The target is a DUF7674 domain-containing protein.

Target sequence: MITRYEVPVLLKATIPDLQQTCMPAKASLEIYVAMNSFTDLTRHAVEDHNMNLAKRCFTLAEKLYREGDSLVKLLIENCFVYSFSLFMPKDRHEMLIVESMIPASLYNLYVKQVSASGC

Starting nanobody, numbered sequentially along its chain: QVQLVETGGGLVQAGGSLRLSCAASGNISSILVMGWFRQAPGKQRELVAAINVRGRTAYADSVKGRFTISRDNTKGSVYLQMNSLKPEDTAVYYCAAYSVDNNFYTSNYWGRGTQVTVSS

The predicted pose of the binder on its target:
């Protein structure tokens, strides 16, 4: 099980682009800063057409959802996956590419969120 | 690597139908999206239709309701059923595949193209 205290270190070790993220002095807040930075990096990767980085980010997010503690799972669902609607490409072909890179468990969460919004 | 071979192009009268086929070979398990692009003389290559590994599809507005993309996951093949053909559909049609390998490297693969000509 990956605890909320391990996630900031795990993210920086797995995705070097996150090593510059500043952490708050209070350790209990590190997970929120790390998750926001990870989400922003993933969004920028998609927007910049960096599909190698995007795939690495989606793959790591699925591991955190599968193996994370209750707060880690909650943040993947409600921060990371929830952001998908904000950065899905408008170009239909690119949207199919990005959609196919999202692991099944995270994609199912996304579909539930879109359906629940009544759209 | 992935290789793509198109078949099914040809000459047809307006209002007619054609079915394009694309067979993929090689590392077909790495393919995330397959589809068709077309290029008419003097125009840029444009998306016609695409389908991803989840069965989600995208169509150009100009072909919606007339063209249908489908795939056979067991054969690594993709098909484009083209109905109610118009002279403006005349183009070279290219099969395309987008893949991601085990090292997360992405590649675009293209077939050689097949001519579709719609006469009035």
């Amino acid at each position: 099980m990956i605890t909320r205290y391990e996630v900031p270190v795990l993210l920086k070790a797995t995705i070097p682009d996150l090593q510059q993220t500043c952490m708050p002095a209070k350790a209990s807040l590190e997970i929120y800063v790390a998750m926001n930075s990870f989400t922003d990096l993933t969004r920028h990767a998609v927007e910049d057409h960096n599909m190698n980085l995007a795939k690495r980010c989606f793959t790591l997010a699925e591991k955190l959802y599968r193996e994370g503690d209750s707060l880690v799972k909650l943040l993947i669902e409600n921060c990371f996956v929830y952001s998908f609607s904000l950065f899905m490409p408008k170009d239909r072909h690119e949207m199919l590419i990005v959609e196919s890179m999202i692991p099944a468990s995270l994609y199912n969460l996304y579909v539930k969120q879109v359906s629940a919004s009544g759209c | 690597q992935v290789q793509l071979v198109e078949t099914g192009g040809g000459l047809v009268q307006a209002g007619g139908s054609l079915r394009l086929s694309c067979a993929a070979s090689g590392n077909i398990s790495s393919i995330l999206v397959m589809g068709w692009f077309r290029q008419a003389p003097g125009k840029q290559r444009e998306l016609v239709a695409a389908i991803n590994v989840r069965g989600r599809t995208a169509y150009a507005d100009s072909v919606k309701g007339r063209f249908t993309i489908s795939r056979d996951n067991t054969k690594g093949s993709v098909y484009l059923q083209m109905n109610s053909l118009k002279p403006e559909d005349t183009a070279v049609y290219y099969c395309a595949a987008y893949s991601v390998d085990n090292n997360f490297y992405t590649s675009n693969y293209w077939g050689r193209g097949t001519q579709v000509t719609v006469s009035s």

All structures and binding outcomes here are computed predictions, not measurements.

What do N52R and Y105D do? Binder Asn52 packs against target Leu96 and hydrogen-bonds to its backbone and to Glu99, while binder Tyr105 grazes the target's own Asn52.

Result: The variant greatly underperforms in silico, so the starting design remains the reference. No reliable pose emerges. Arginine is probably too long to reproduce asparagine's close hydrogen bonds.

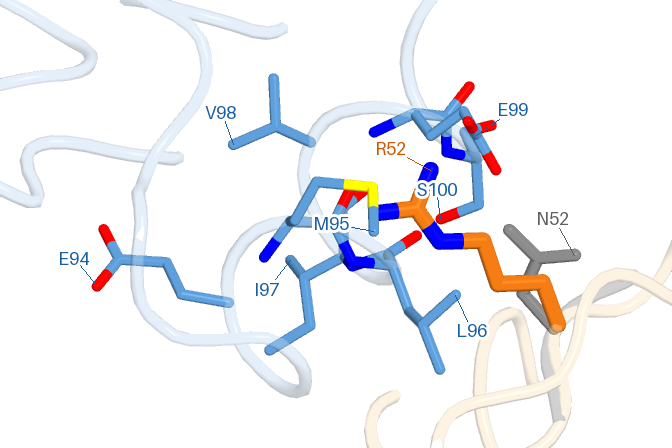
N52R is overlaid on the reference pose near target Leu96 and Glu99, with the old side chain gray, the new one orange and target residues blue. Throughout, dashed lines are the polar contacts of just the one model drawn; some don't hold up in repeat predictions, and the text doesn't count them.

Binder Leu32 rests on target Met101, and binder Thr106 brushes target Met51, Asn52 and Met101. How do L32G and T106Y fare?

Result: They are predicted to be strongly deleterious and are dropped. The new contacts are uncertain, but glycine may leave Met101 uncovered, and tyrosine may crowd its neighbors.

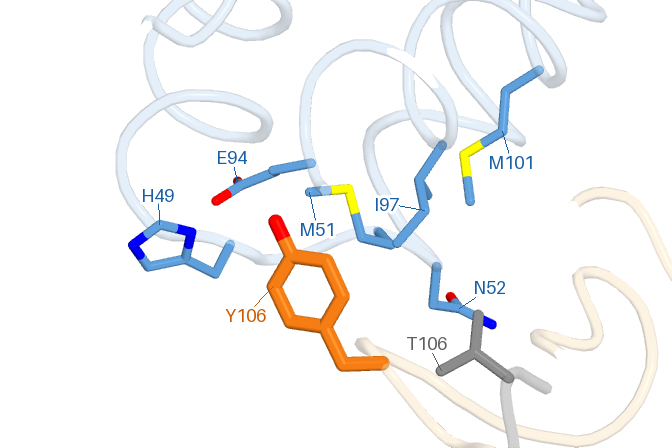
T106Y is overlaid on the reference pose near target Met51, Asn52 and Met101.

What follows from Y98F and T106I, given that binder Tyr98 lies against target Ile97 and Met101, and binder Thr106 makes only glancing contact?

Result: The variant underperforms badly in silico, and the reference stands. It cannot be placed with confidence. Both replacements remove a hydroxyl, which might matter even beside a nonpolar patch.

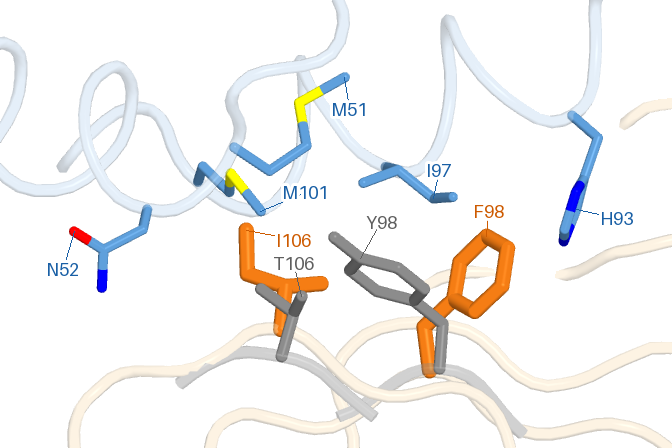
Y98F and T106I are superimposed on the reference pose beside target Met51, Ile97 and Met101.

Binder Phe104 packs against target Lys55, Arg56 and Thr59, and its backbone hydrogen-bonds to target Asn52. What if F104Y accompanies L32G, at the contact with target Met101?

Result: The pair is predicted to be deleterious and is not kept. With no dependable pose, lost leucine packing and a poorly accommodated hydroxyl both remain possible causes.

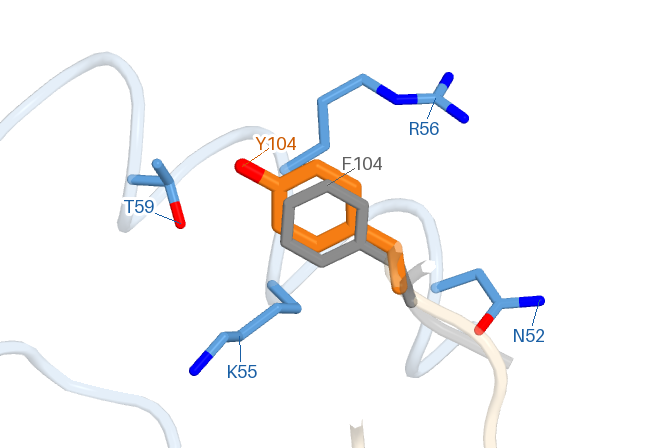
F104Y is shown with target Asn52, Lys55, Arg56 and Thr59.

How does R56K with F104T compare? Binder Arg56 forms a salt bridge with target Glu99 and a hydrogen bond with target Tyr107, while binder Phe104 covers the helix around target Lys55.

Result: It underperforms the reference by a wide margin in silico and is discarded. Its contacts are unresolved. Lysine keeps the charge but has less hydrogen-bonding capacity, and threonine probably covers less helix than a ring.

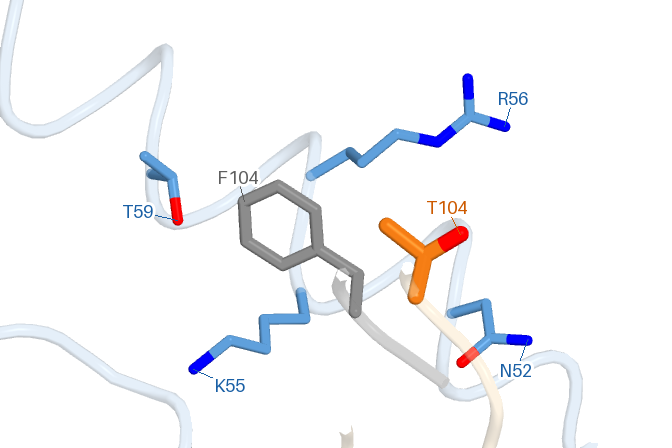
F104T appears beside target Lys55, Arg56 and Thr59.

What about R56T and Y59G? Binder Arg56 pairs with target Glu99, whereas binder Tyr59 has no consistent target contact.

Result: The predicted effect is strongly deleterious, so neither is retained. No clear binding mode appears. Threonine cannot form the salt bridge, and glycine may loosen the end of CDR2.

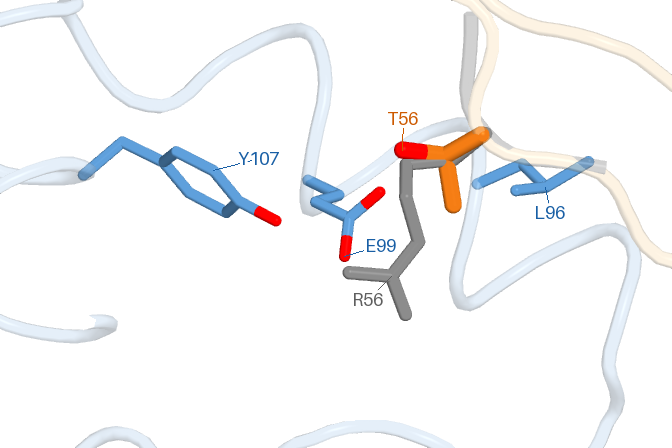
R56T is laid onto the reference pose near target Leu96, Glu99 and Tyr107.

L32F and F104L exchange the binder's leucine on target Met101 with its phenylalanine on target Lys55, Arg56 and Thr59. What does the swap do?

Result: In silico it greatly underperforms, leaving the reference unchanged. The pose is uncertain. Both sites stay hydrophobic, which suggests that shape matters at one or both.

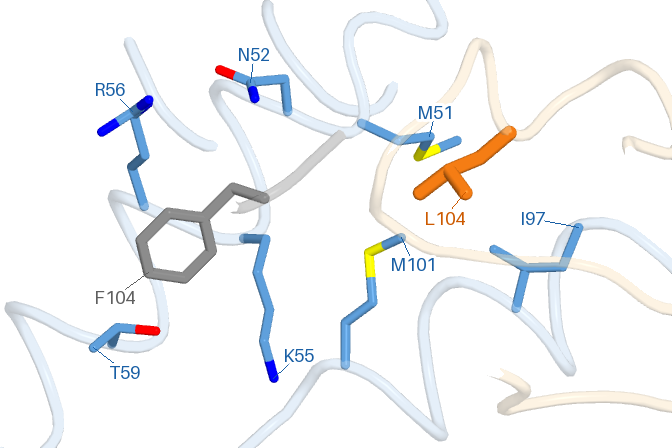
F104L is overlaid on the reference pose by target Lys55, Arg56 and Thr59.

Binder Arg54 hydrogen-bonds to the backbone of target Glu99 and Ile102 and leans on target Tyr107. What happens when R54F joins N52S, at the contact with target Leu96 and Glu99?

Result: This variant is predicted to be highly deleterious and is set aside. Its placement is unreliable, but lost hydrogen bonds are plausible: serine may fall short, and a phenyl ring has no donor.

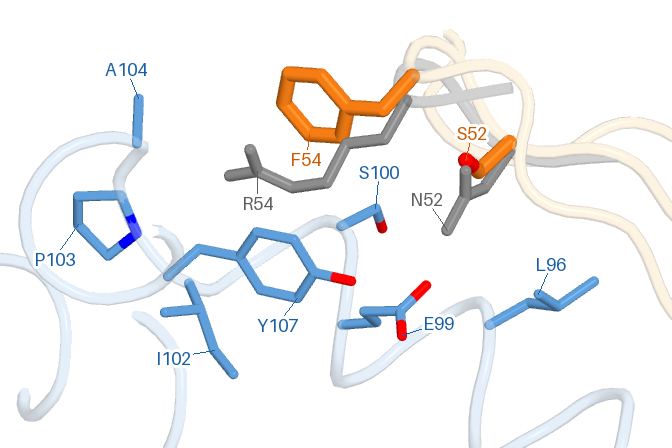
R54F and N52S are superimposed on the reference pose near target Leu96, Glu99, Ile102 and Tyr107.

How do A58Y and Y98S perform, where binder Ala58 meets target Arg92 and Leu96, and binder Tyr98 meets target Ile97 and Met101?

Result: They underperform severely in silico, and the reference holds. No trustworthy contacts can be assigned. Tyrosine may overfill alanine's space, while serine may leave a gap over the nonpolar patch.

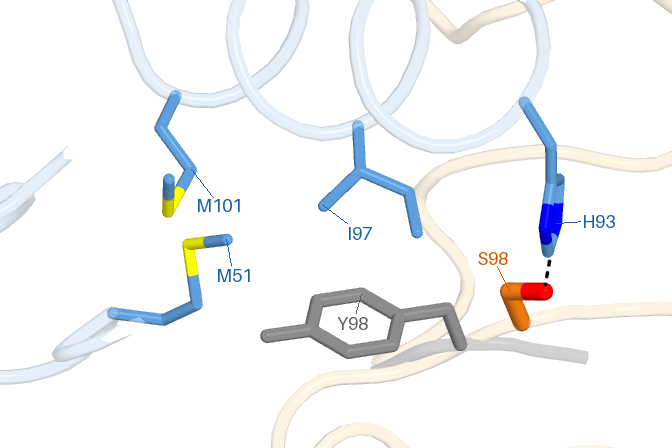
Y98S is shown with target His93, Ile97 and Met101.

Binder Val33 sits against target Leu96 and Ile97. What comes of V33S together with F104L, at the contact with target Lys55, Arg56 and Thr59?

Result: The combination is predicted to be very deleterious and goes no further. The model settles on no firm pose. Each replacement reduces nonpolar surface, which could weaken packing.

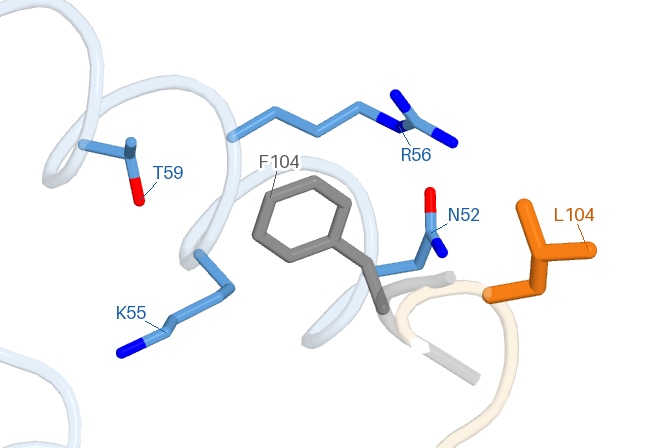
F104L is laid onto the reference pose beside target Asn52, Lys55, Arg56 and Thr59.

Y98F removes a hydroxyl from the ring on target Ile97 and Met101, and F104Y adds one to the ring on target Lys55, Arg56 and Thr59. What is the net effect?

Result: The variant falls far below the reference in silico and is dropped. Its geometry is unresolved, but at least one ring site seems sensitive to a single hydroxyl.

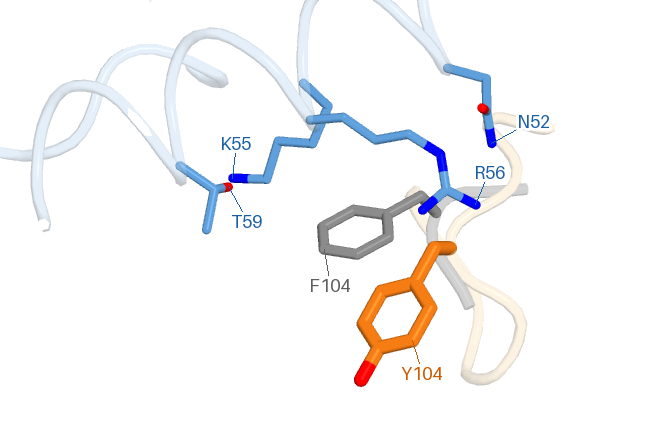
F104Y is overlaid on the reference pose near target Lys55, Arg56 and Thr59.

What do Y59I and Y105G do, when binder Tyr59 lacks a steady target partner and binder Tyr105 only skims target Asn52?

Result: They are predicted to be deleterious, and the reference stays. There is no reliable pose, and the original contacts do not explain the loss.

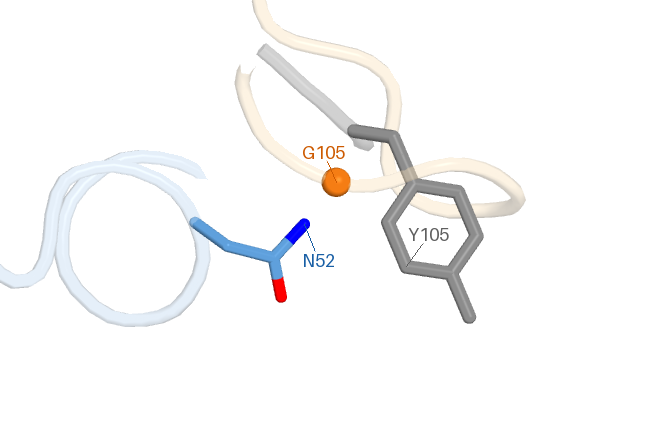
Y105G appears next to target Asn52.

Binder Ala50 lightly touches target His93 and Leu96, and binder Tyr98 covers target Ile97 and Met101. How do A50L and Y98R fare?

Result: The variant underperforms heavily in silico and is not adopted. Its contacts cannot be read with confidence. Leucine may lack room, and arginine may bring an unpaired charge onto a hydrophobic surface.

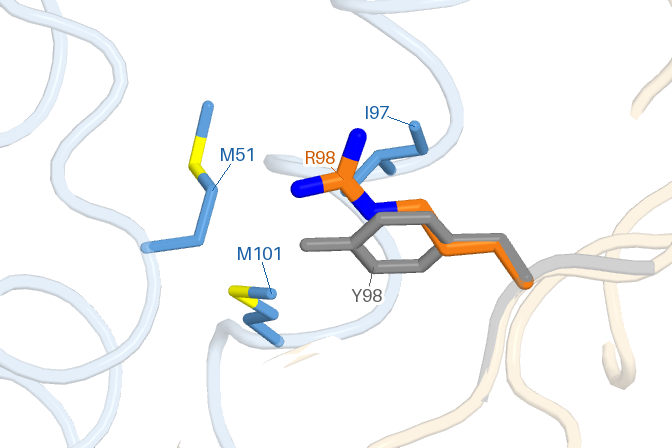
Y98R is superimposed on the reference pose by target Met51, Ile97 and Met101.

What follows from N52L and R54I, at two binder residues that between them hydrogen-bond to target Leu96, Glu99 and Ile102?

Result: A strongly deleterious effect is predicted, and the reference is kept. No convincing pose forms. Neither new side chain can hydrogen-bond, so polar target groups may be left without partners.

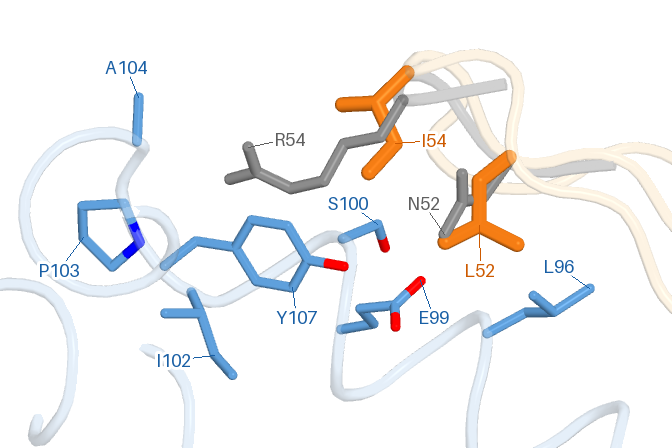
R54I and N52L are overlaid on the reference pose near target Leu96, Glu99, Ile102 and Tyr107.

How does L32N with Y105H compare, given that binder Leu32 presses on target Met101 and binder Tyr105 just reaches target Asn52?

Result: It greatly underperforms in silico and is discarded. The binding mode is unclear, though polar asparagine is probably a poor partner for methionine.

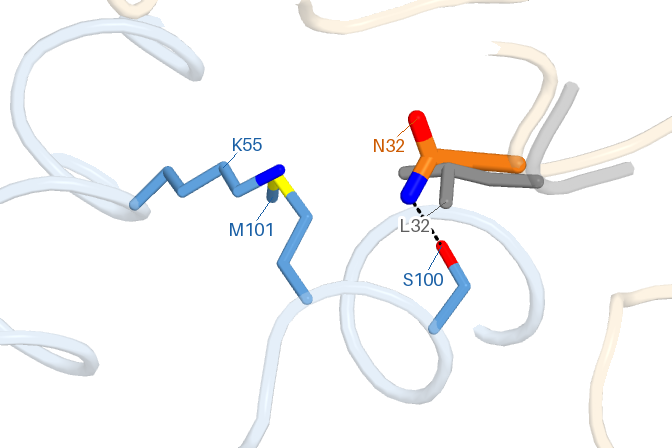
L32N is shown with target Lys55, Ser100 and Met101.

What about R54H and Y105E? Binder Arg54 contacts target Tyr107 and the backbone of Glu99 and Ile102, while binder Tyr105 grazes target Asn52.

Result: The variant greatly outperforms in silico and becomes the reference. His54 keeps both backbone hydrogen bonds and the Tyr107 packing, and Glu105 still only grazes target Asn52. Elsewhere, binder Leu32 gains contact with target Ser100, and binder Val100 with target Met101. Binder Val33 and Phe37 lose their packing on target Leu96 and His93 respectively, and binder Arg56 loses its hydrogen bond to target Tyr107.

A compact ring may hold the same bonds with less loss of flexibility than arginine, and glutamate may suit the positive charge of target Lys55 and Arg56. Neither replacement can be credited alone.

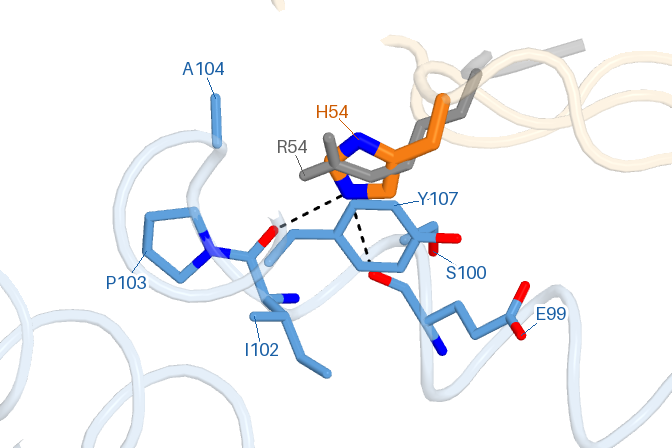
R54H is shown among target Glu99, Ile102 and Tyr107.

Binder Leu32 now lies against target Ser100 and Met101, and binder Ala50 brushes target His93 and Leu96. What do L32Y and A50V do?

Result: They are predicted to be strongly deleterious, so the reference keeps just R54H and Y105E. The pose becomes uncertain. Both replacements add bulk, perhaps more than one or both sites can hold.

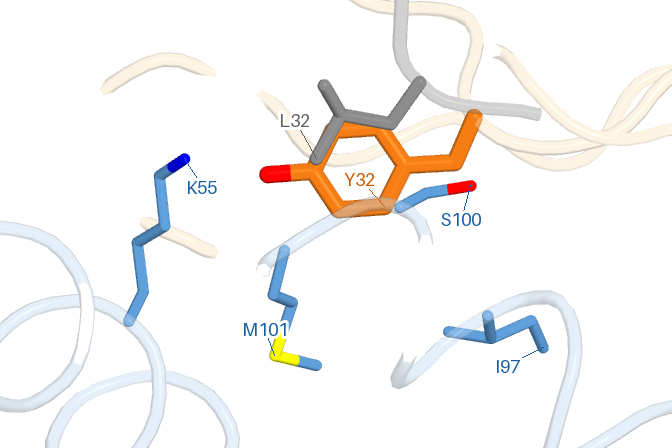
L32Y appears beside target Ile97, Ser100 and Met101.

How do H54Y and E105D perform? Binder His54 meets target Tyr107 and the backbone of Glu99 and Ile102, while binder Glu105 skims target Asn52.

Result: The pair is predicted to be beneficial and is carried forward. Tyr54 packs against target Glu99, Ser100, Ala104 and Tyr107 and hydrogen-bonds to the backbone of Ile102 and Ala104. Asp105 remains in marginal contact with target Asn52. Broader packing by a ring that still hydrogen-bonds is a plausible reason, although the two replacements are not tested separately.

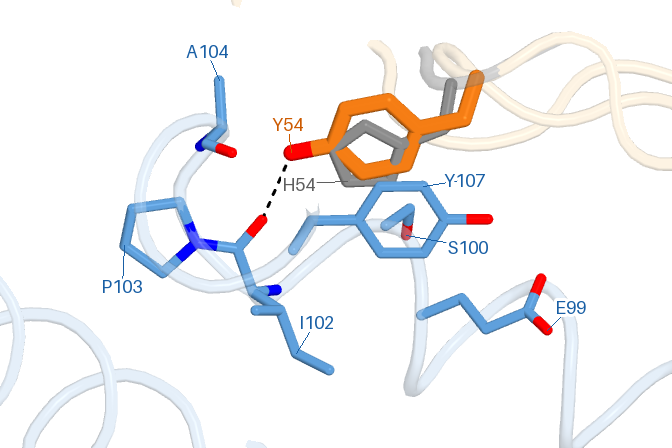
H54Y is shown among target Glu99, Ser100, Ile102, Ala104 and Tyr107.

The best design overall carries R54Y and Y105D relative to the starting nanobody, which it far outperforms in silico.

Final sequence: QVQLVETGGGLVQAGGSLRLSCAASGNISSILVMGWFRQAPGKQRELVAAINVYGRTAYADSVKGRFTISRDNTKGSVYLQMNSLKPEDTAVYYCAAYSVDNNFDTSNYWGRGTQVTVSS

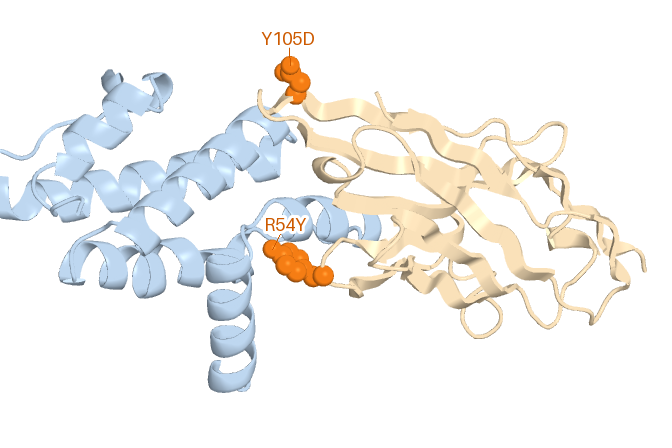
The whole final complex is shown with the target pale blue, the binder pale orange and the side chains that differ from the start as orange spheres.

The predictions favor a binder whose CDR2 supplies hydrogen bonds along the target stretch from Leu96 to Tyr107. Binder position 54 does best with a ring that both packs and bonds to the target backbone, such as histidine or, in the best design, tyrosine. Binder Asn52 offers a short amide to target Leu96 and Glu99, and binder Arg56 offers a positive charge to that same glutamate.

Around this polar center, the predictions favor closely fitted nonpolar contacts. Binder Leu32, Val33, Tyr98 and Val100 cover target Ile97 and Met101, binder Leu47 meets target His93, and binder Phe104 lies across target Lys55, Arg56 and Thr59. Small alanines remain at binder positions 50 and 58. An acidic residue at binder position 105 accompanies both gains, though it makes little direct contact.

The changes to avoid appear to be removing hydrogen-bonding groups from CDR2, resizing binder Leu32, enlarging the two alanines, and altering binder Tyr98 or Phe104, even conservatively. Because every variant pairs two replacements, these preferences for single positions remain inferences.